# Tuning a minibinder against a Paenibacillus YopX domain protein

The target is a YopX domain-containing protein from Paenibacillus, or possibly one domain of it. Its binding site is a β-sheet surface with exposed aromatic side chains, a few acidic residues and bordering loops.

Target sequence: MRGYRFRGKRLDNGEWVFGFGAFIWEDDGVKRAEIYSTCGVYDVDPETVGQYTGKKDEEKNEIFDGDKLYAPGNLDADLQYVGTVEWDDNDNRWEVASFHGRFEYIPDGCVVHGNRWDNPDLLGSEKV

Starting minibinder, 87 residues: QINILEMIDRFLERLMKGGEFLSPSGSTREFFLAFLDELARESEDDGGKVIEALKEQFKEEFDEDSDDSEDAAALFERLRKRAMKYQ

Predicted structure:
Amino acid sequence: MRGYRFRGKRLDNGEWVFGFGAFIWEDDGVKRAEIYSTCGVYDVDPETVGQYTGKKDEEKNEIFDGDKLYAPGNLDADLQYVGTVEWDDNDNRWEVASFHGRFEYIPDGCVVHGNRWDNPDLLGSEKV
Amino acid sequence: QINILEMIDRFLERLMKGGEFLSPSGSTREFFLAFLDELARESEDDGGKVIEALKEQFKEEFDEDSDDSEDAAALFERLRKRAMKYQ
């Protein structure tokens, strides 16, 4: 299935909601956002709104904007932080960035472990 | 079914008012058609007919080469009025 998927944190309870549509607009200078789902339309924090990248991780979880990606070493079971998923408006592509550098694509072999909003300080299992 | 029409109305209202939708491609055409496809997946037979009619009208009337936001807003208003008549 190829529909657009979006997520955001509901303003009323802080829980993630997933849907097929997302809007952001300004209302009297205040940024507002909505997620459209089959269960209804939800007001969400515009800063948390993100889109499904179209790619799943090695555990078949959908990779979203803002997700933190980890990968094992070649023969090592320990997970290492690869970067956080970001959209690059200039080149219209998904990137995965860390303070060490960035990939201009979403690399294979990763798993999602957290995201930018729930886990702002999560960098790596062996480092933390 | 009525929930589907209300979602379409609200969605079109946001587009007419210049709301930003999140899309890696930035294409209004792709986003609008994908939104309607998702709604069609959740709709029953009569809802699907409304959505198909709106898709056909959008494909016919949307000018991909125009940057004129007034032309797009006028189309969305026509689509909104058409959708509301199915209630």
């Amino acid at each position: 299935m190829r529909g657009y998927r979006f997520r955001g944190k509901r303003l009323d309870n802080g829980e993630w909601v997933f849907g097929f549509g997302a809007f952001i607009w300004e209302d009297d200078g205040v940024k507002r956002a909505e997620i459209y789902s089959t269960c209804g339309v939800y007001d969400v924090d515009p800063e948390t709104v993100g889109q499904y990248t179209g790619k799943k991780d090695e555990e078949k979880n959908e990779i979203f904007d803002g997700d933190k990606l980890y990968a094992p070493g070649n023969l090592d079971a320990d997970l290492q932080y690869v970067g956080t998923v970001e959209w690059d408006d200039n080149d219209n592509r998904w990137e995965v960035a860390s303070f060490h550098g960035r990939f201009e694509y979403i690399p294979d072999g990763c798993v999602v472990h957290g995201n930018r909003w729930d886990n702002p300080d999560l960098l790596g299992s062996e480092k933390v | 079914q009525i929930n589907i029409l209300e979602m379409i109305d609200r969605f079109l209202e946001r587009l007419m008012k210049g709301g930003e939708f999140l899309s890696p491609s930035g294409s209004t055409r792709e986003f609008f058609l994908a939104f309607l496809d998702e709604l069609a997946r959740e709709s029953e037979d009569d809802g699907g007919k409304v959505i198909e009619a709106l898709k056909e009208q959008f494909k016919e009337e949307f000018d991909e080469d125009s940057d004129d936001s007034e032309d797009a807003a006028a189309l969305f208003e026509r689509l909104r009025k058409r959708a509301m008549k199915y209630q």

Initially, binder helix 1 sets Phe11, Arg14 and Leu15 against target Phe23, while its Arg10 and Arg14 form salt bridges with target Glu34. Helix 2 covers target Phe20, and the connecting loop reaches target Phe6 and Ile24.

All structures and binding effects here are predicted, not measured. Each mutant is compared with the parent, meaning the best design so far, which changes only where stated.

## Arg14→Glu/Glu30→Trp/Arg41→Asn

This mutant scores about level with the parent. Binder Glu14 stays on target Phe23 and hydrogen-bonds to Tyr36, but leaves Trp25 and faces a like charge at Glu34. Binder Trp30 and Asn41 reach target Met1 and Arg2, so gains may offset losses.

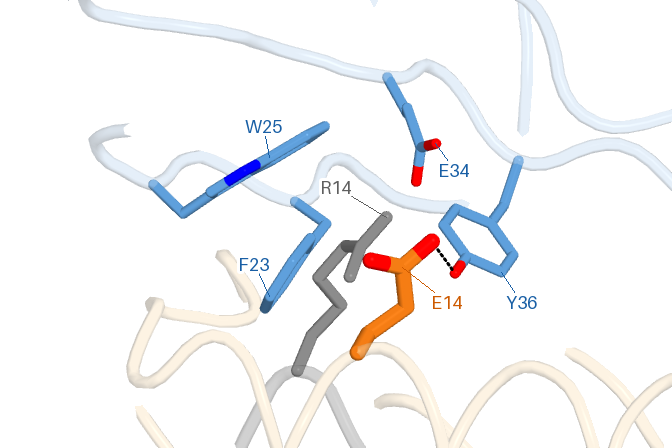
Arg14→Glu, with the old side chain gray, the new one orange, and target Phe23, Trp25, Glu34 and Tyr36 blue. In every panel, a dashed line is a polar contact in that particular model; only those that persist from model to model count as bonds in the text.

## Ala34→Asn/Glu38→Gln/Ser43→Tyr

Together these mutations are expected to help, and the mutant becomes the parent. Binder Asn34 hydrogen-bonds to target Tyr4, which alanine only rests against. Binder Gln38 moves from target Phe20 to Tyr4, and binder Tyr43 meets target Thr38. Binder Ile2 also gains a backbone hydrogen bond to target Thr38 and contact with Gly40. Amides plausibly suit an exposed tyrosine, but no single mutation can take the credit.

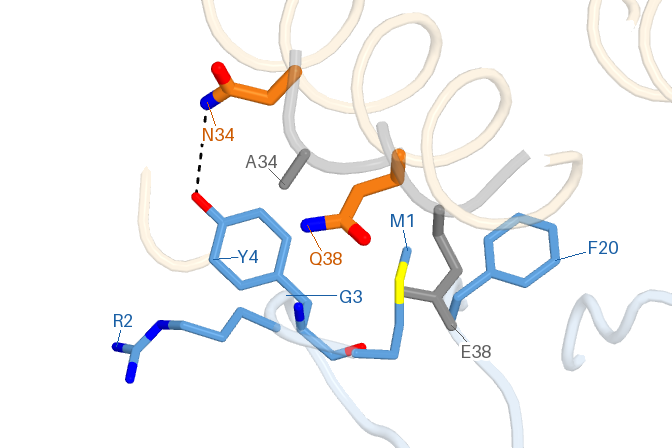
Glu38→Gln and Ala34→Asn beside target Met1, Arg2, Gly3, Tyr4 and Phe20.

## Arg14→His/Leu15→Arg/Phe31→Tyr

The combination scores far below the parent, and no reliable complex emerges. All three original residues touch target Phe23, so extra polarity around that ring may be responsible.

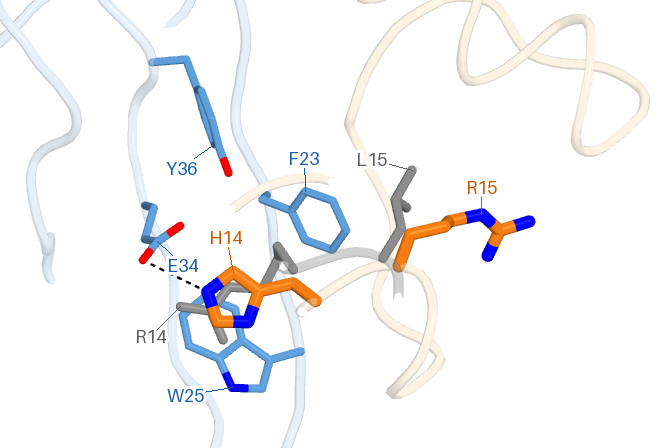
Arg14→His and Leu15→Arg with target Phe23, Trp25, Glu34 and Tyr36.

## Leu22→Val

Little change is expected here. The shorter valine still touches target Phe6, Ala22 and Ile24 but misses Val49, suggesting that this last contact is dispensable.

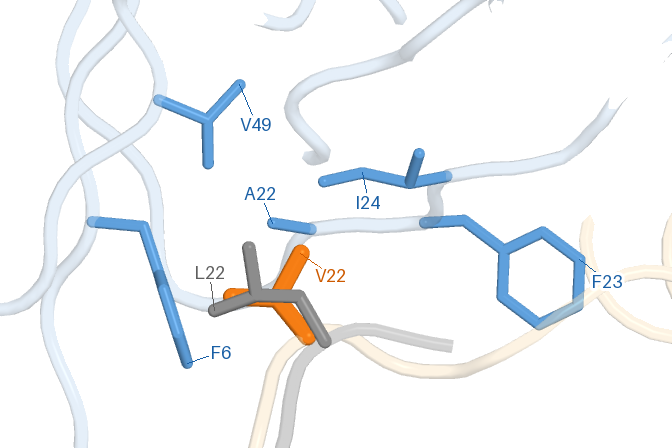
Leu22→Val among target Phe6, Ala22, Phe23, Ile24 and Val49.

## Arg10→Phe

This mutation is expected to hurt badly. Phenylalanine keeps arginine's contact with target Val41, yet binder Ile2, Arg14 and Leu15 lose target Gly40, Trp25 and Phe23, respectively. A rigid ring may seat helix 1 less well than a flexible cation near the target's acidic residues.

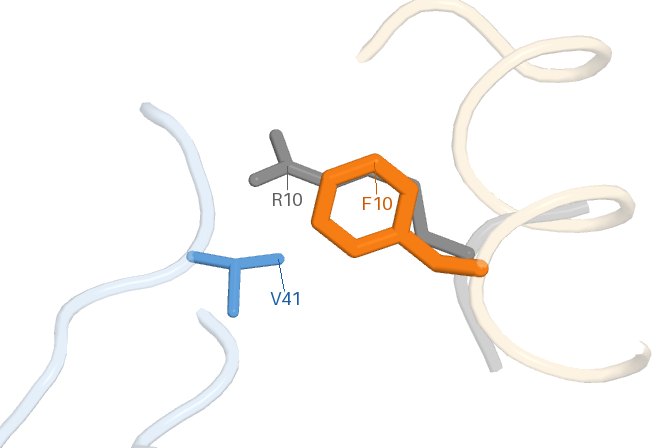
Arg10→Phe next to target Val41.

## Arg14→Lys/Phe35→Arg/Glu42→Arg

The mutant scores far below the parent, and its placement is uncertain. Binder Phe35 originally lies against target Phe20 and Tyr36, and binder Glu42 against target Phe20 and Thr38. Burying a charge at position 35 is a plausible culprit, though this mutant cannot isolate it.

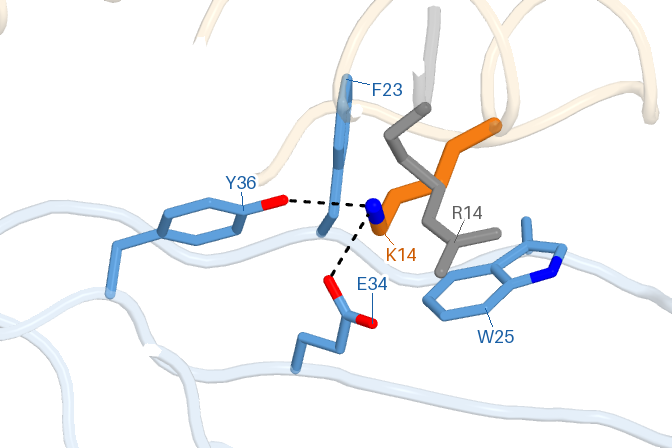
Arg14→Lys with target Phe23, Trp25, Glu34 and Tyr36.

## Ile2→Val/Phe31→Leu/Glu42→Phe

These mutations are expected to hurt considerably. Binder Val2 touches target Cys39 instead of Thr38 and Gly40, and binder Leu31 loses target Phe23. Binder Phe42 keeps glutamate's partners, but neighboring Tyr43 leaves target Thr38. Hydrophobicity without the matching shape seems insufficient.

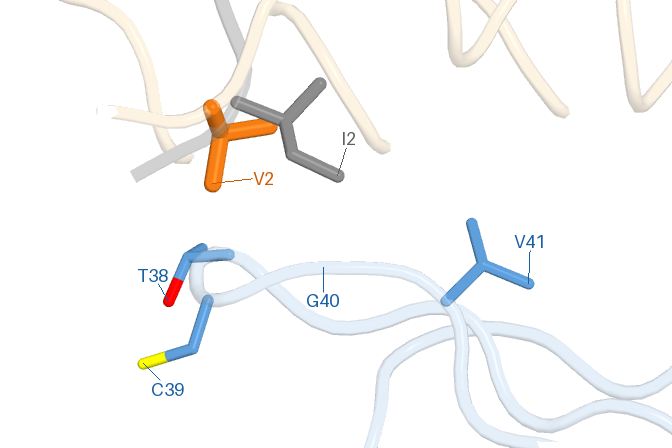
Ile2→Val near target Thr38, Cys39, Gly40 and Val41.

## Arg14→Lys

Alone, lysine scores about even with the parent. It keeps the target Phe23 contact and Glu34 salt bridge while losing Trp25. That points to the other mutations as the problem in Arg14→Lys/Phe35→Arg/Glu42→Arg.

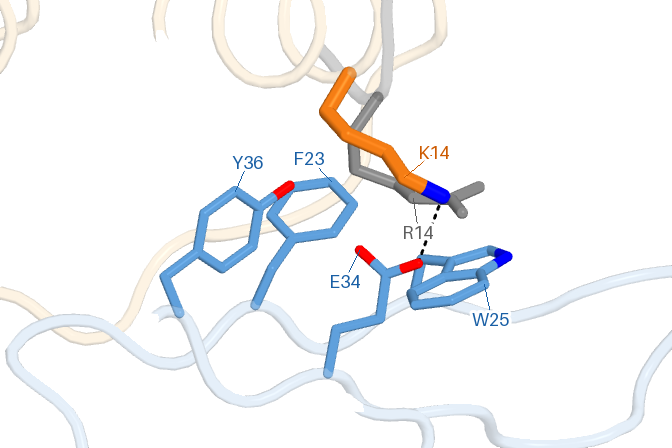
Arg14→Lys beside target Phe23, Trp25, Glu34 and Tyr36.

## Ile2→Gln

Glutamine scores below the parent. It loses both the backbone hydrogen bond to target Thr38 and the contact with Gly40. A restored salt bridge from binder Arg10 to target Glu34 apparently cannot compensate.

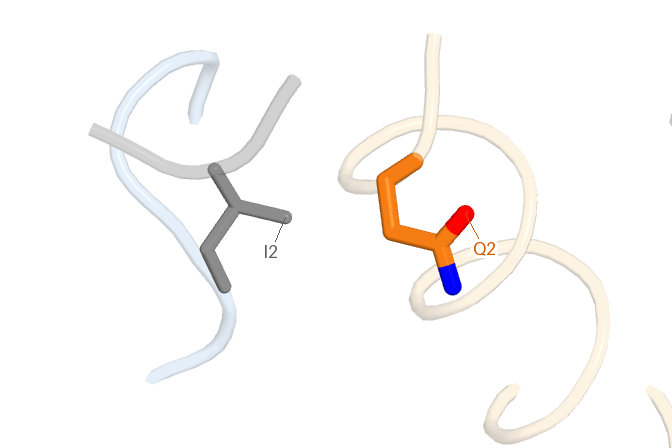
Ile2→Gln, with the old binder overlaid on the new pose and no target residue close enough to draw.

## Met7→Tyr/Arg10→Trp/Leu15→Phe

This aromatic set is expected to hurt severely. Binder Trp10 spreads across target Phe23, Tyr36 and Val41, but binder Phe15 loses target Phe23. Binder Tyr7 only grazes target Tyr36, whereas methionine lies against Phe20, Tyr36 and Val41. The rings may be too bulky for helix 1 to settle.

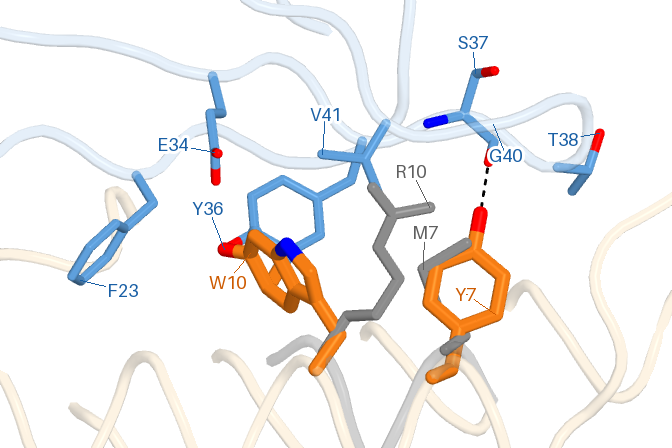
Met7→Tyr and Arg10→Trp with target Phe23, Glu34, Tyr36, Ser37, Thr38, Gly40 and Val41.

## Gln1→Met

The mutant scores far below the parent, with no dependable binding mode. Binder Gln1 only brushes target Thr38 and Cys39, so the contacts do not explain the drop.

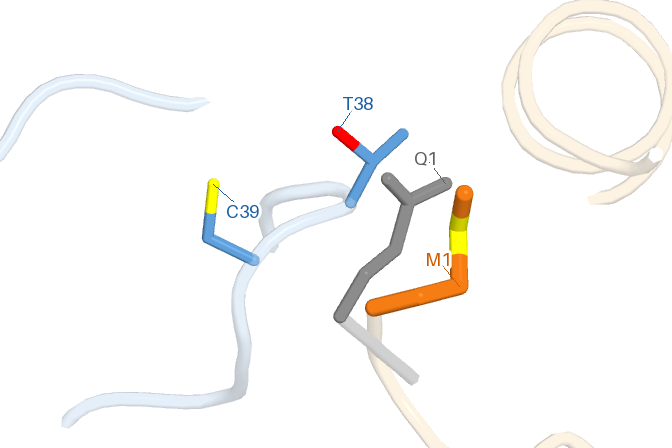
Gln1→Met near target Thr38 and Cys39.

## Ile2→Met

Methionine is expected to hurt greatly, and the binder can no longer be placed reliably. Although hydrophobic, it may lack the shape that holds isoleucine against target Thr38 and Gly40.

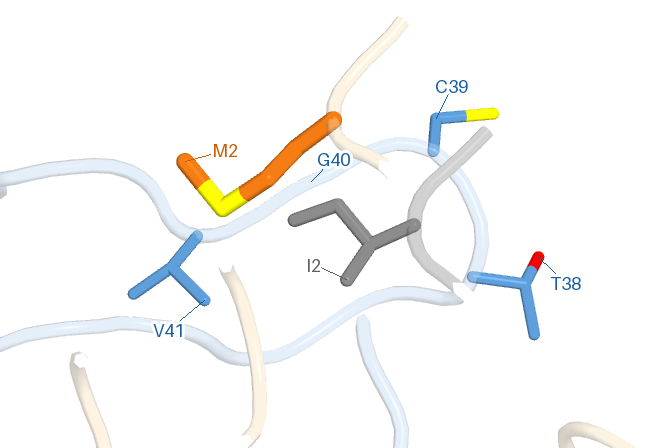
Ile2→Met with target Thr38, Cys39, Gly40 and Val41.

## Ile2→Asn

Asparagine scores far below the parent. Position 2 releases target Thr38 and Gly40, although binder Asn3 and Met7 pick up contacts with that threonine. With polar and hydrophobic replacements both faring poorly, isoleucine's particular shape seems to matter.

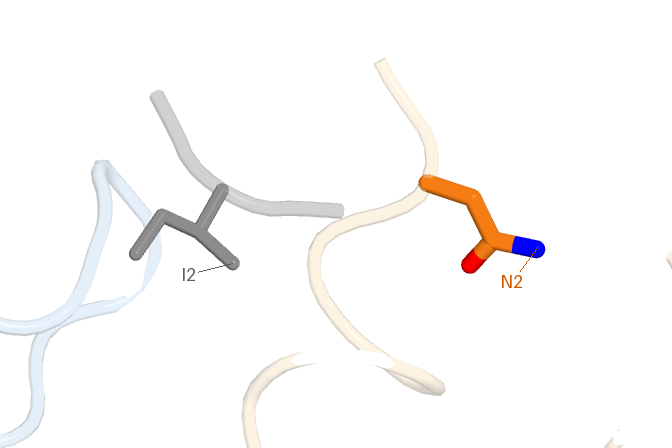
Ile2→Asn, with the old binder overlaid on the new pose and no target residue near enough to show.

## Phe35→Lys

This mutation is expected to hurt sharply, and it yields no trustworthy complex. It replaces a ring lying against target Phe20 and Tyr36 with a charge that is probably costly to bury, consistent with the earlier mutant containing Phe35→Arg.

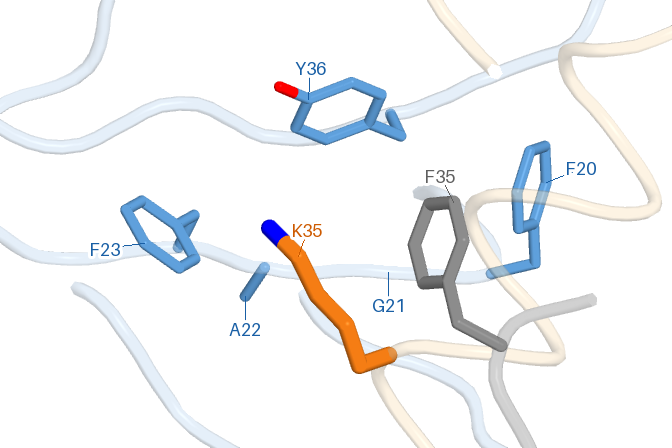
Phe35→Lys overlaid on the parent's pose, with target Phe20, Gly21, Ala22, Phe23 and Tyr36.

## Gly19→His

Histidine scores above the parent and is carried forward. Glycine only skims target Phe23, Ile24 and Trp25, while the new ring rests against Trp25, probably covering exposed aromatic surface. Binder Arg10 also gains salt bridges with target Glu34 and Asp43. Binder Ile2 loses its backbone bond to target Thr38, so that bond appears nonessential.

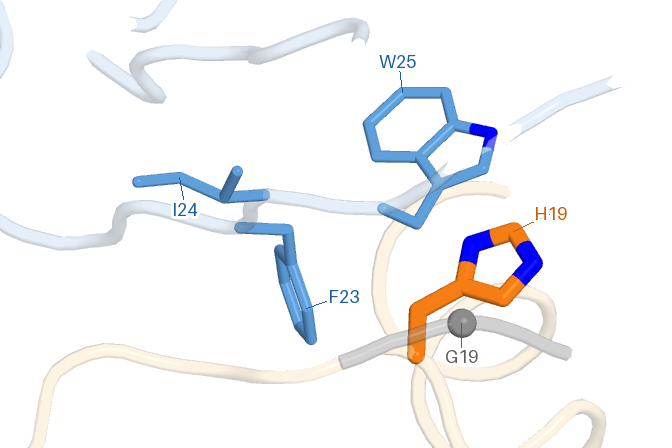
Gly19→His beside target Phe23, Ile24 and Trp25.

## Arg14→Glu/Phe31→Trp/Asn34→Gln

These changes are expected to hurt relative to the new parent. Binder Glu14 puts a negative charge near target Glu34, and binder Arg10 loses its salt bridges. Binder Trp31 hardly reaches target Tyr4, whereas phenylalanine contacts Tyr4, Gly21 and Phe23. A hydrogen bond from binder Gln34 to target Tyr4 seems too little to compensate.

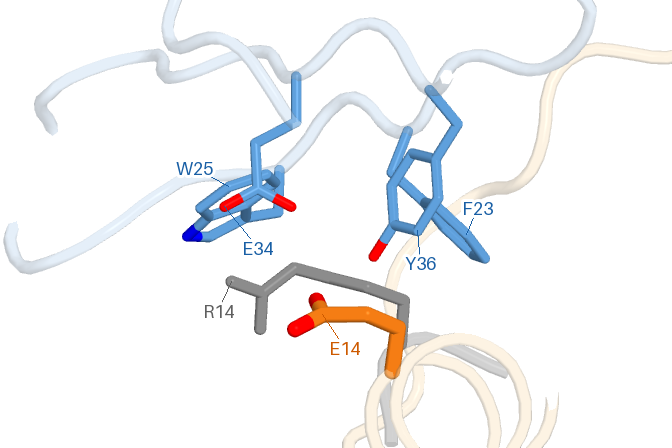
Arg14→Glu with target Phe23, Trp25, Glu34 and Tyr36.

## Arg14→Glu/Pro24→Ala/Phe31→Asn

This mutant scores below the parent. Binder Glu14 again faces target Glu34, binder Ala24 gives up most of proline's contact with target Gly3, Tyr4 and Gln51, and binder Asn31 disengages. Because the first mutant tolerates Glu14, charge repulsion may not be the whole explanation.

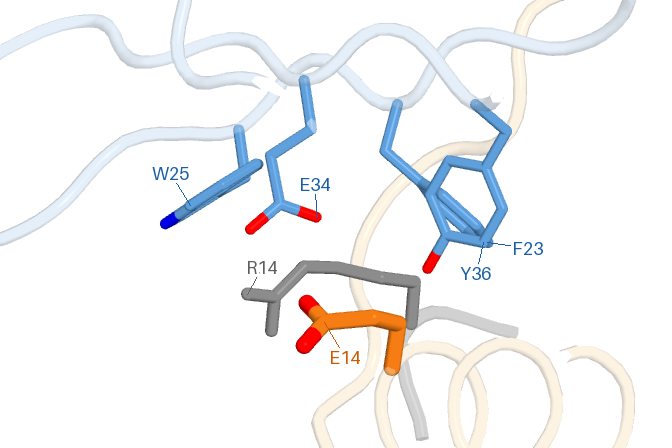
Arg14→Glu near target Phe23, Trp25, Glu34 and Tyr36.

## Ile2→Lys/Leu15→Val/Leu22→Gln

The trio is expected to hurt heavily. Binder Lys2 loses target Gly40, and binder Glu30 and Phe31 lose contacts with target Tyr4. Binder Val15 keeps target Phe23, while binder Gln22 trades target Val49 for Ile24. The earlier single mutations make position 2 a reasonable suspect.

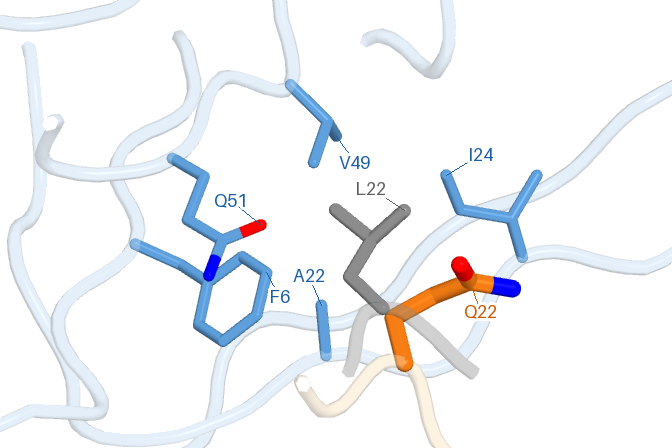
Leu22→Gln among target Phe6, Ala22, Ile24, Val49 and Gln51.

## Ser25→Glu

Glutamate scores above the parent and is kept. Serine only grazes target Tyr4, whereas the longer side chain lies against target Trp87. The binder loop also shifts: His19 replaces Glu20 as the backbone partner of target Ile24, and binder Phe21 replaces Leu22 against target Phe6, Ala22 and Val49. No new salt bridge appears, so the benefit may come from reach and loop fit.

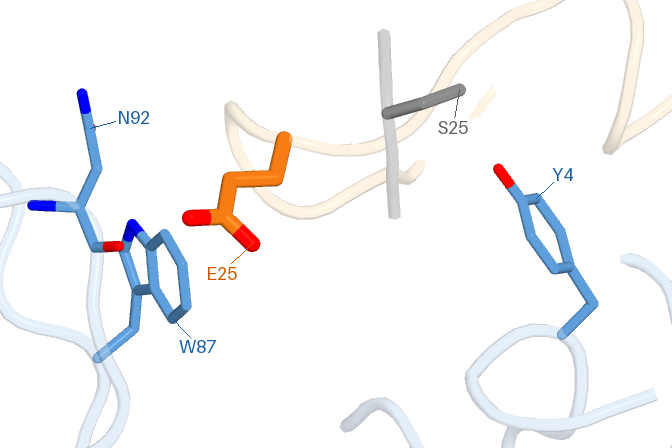
Ser25→Glu with target Tyr4, Trp87 and Asn92.

## What this target wants from a binder

The best design carries Gly19→His/Ser25→Glu/Ala34→Asn/Glu38→Gln/Ser43→Tyr. It scores far above the start and has a confidently predicted interface.

Final sequence: QINILEMIDRFLERLMKGHEFLSPEGSTREFFLNFLDQLAREYEDDGGKVIEALKEQFKEEFDEDSDDSEDAAALFERLRKRAMKYQ

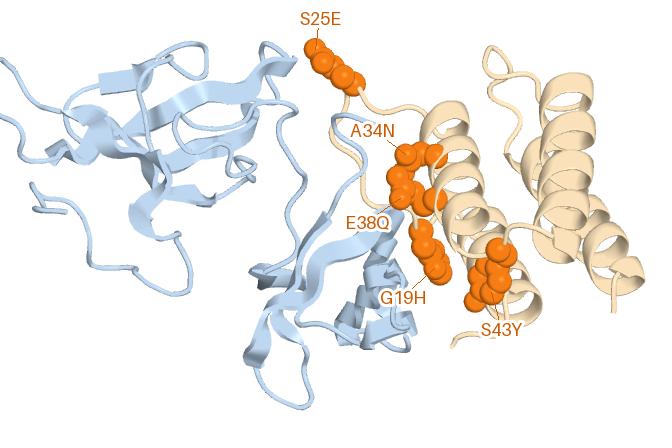
The final complex, with the target pale blue, the binder pale orange and side chains that differ from the start as orange spheres.

The predictions favor a closely fitted hydrophobic face: binder Phe11, Leu15 and Phe31 around target Phe23, binder Met7 on target Tyr36 and Val41, and binder Phe35 and Leu39 on target Phe20. Single mutations support keeping binder Gln1, Ile2, Arg10 and Phe35, while the case for Met7, Leu15 and Phe31 rests on combined changes.

Near target Glu34, they favor arginine at binder position 10 and accept arginine or lysine at 14. In the binder loop, they favor histidine at 19 for target Trp25 and glutamate at 25 for target Trp87, with leucine or valine at 22. Binder Asn34, Gln38 and Tyr43 are favored as a set.

The predictions disfavor new charges in the hydrophobic center, extra aromatic bulk along helix 1, and every tested replacement of the binder's first two residues.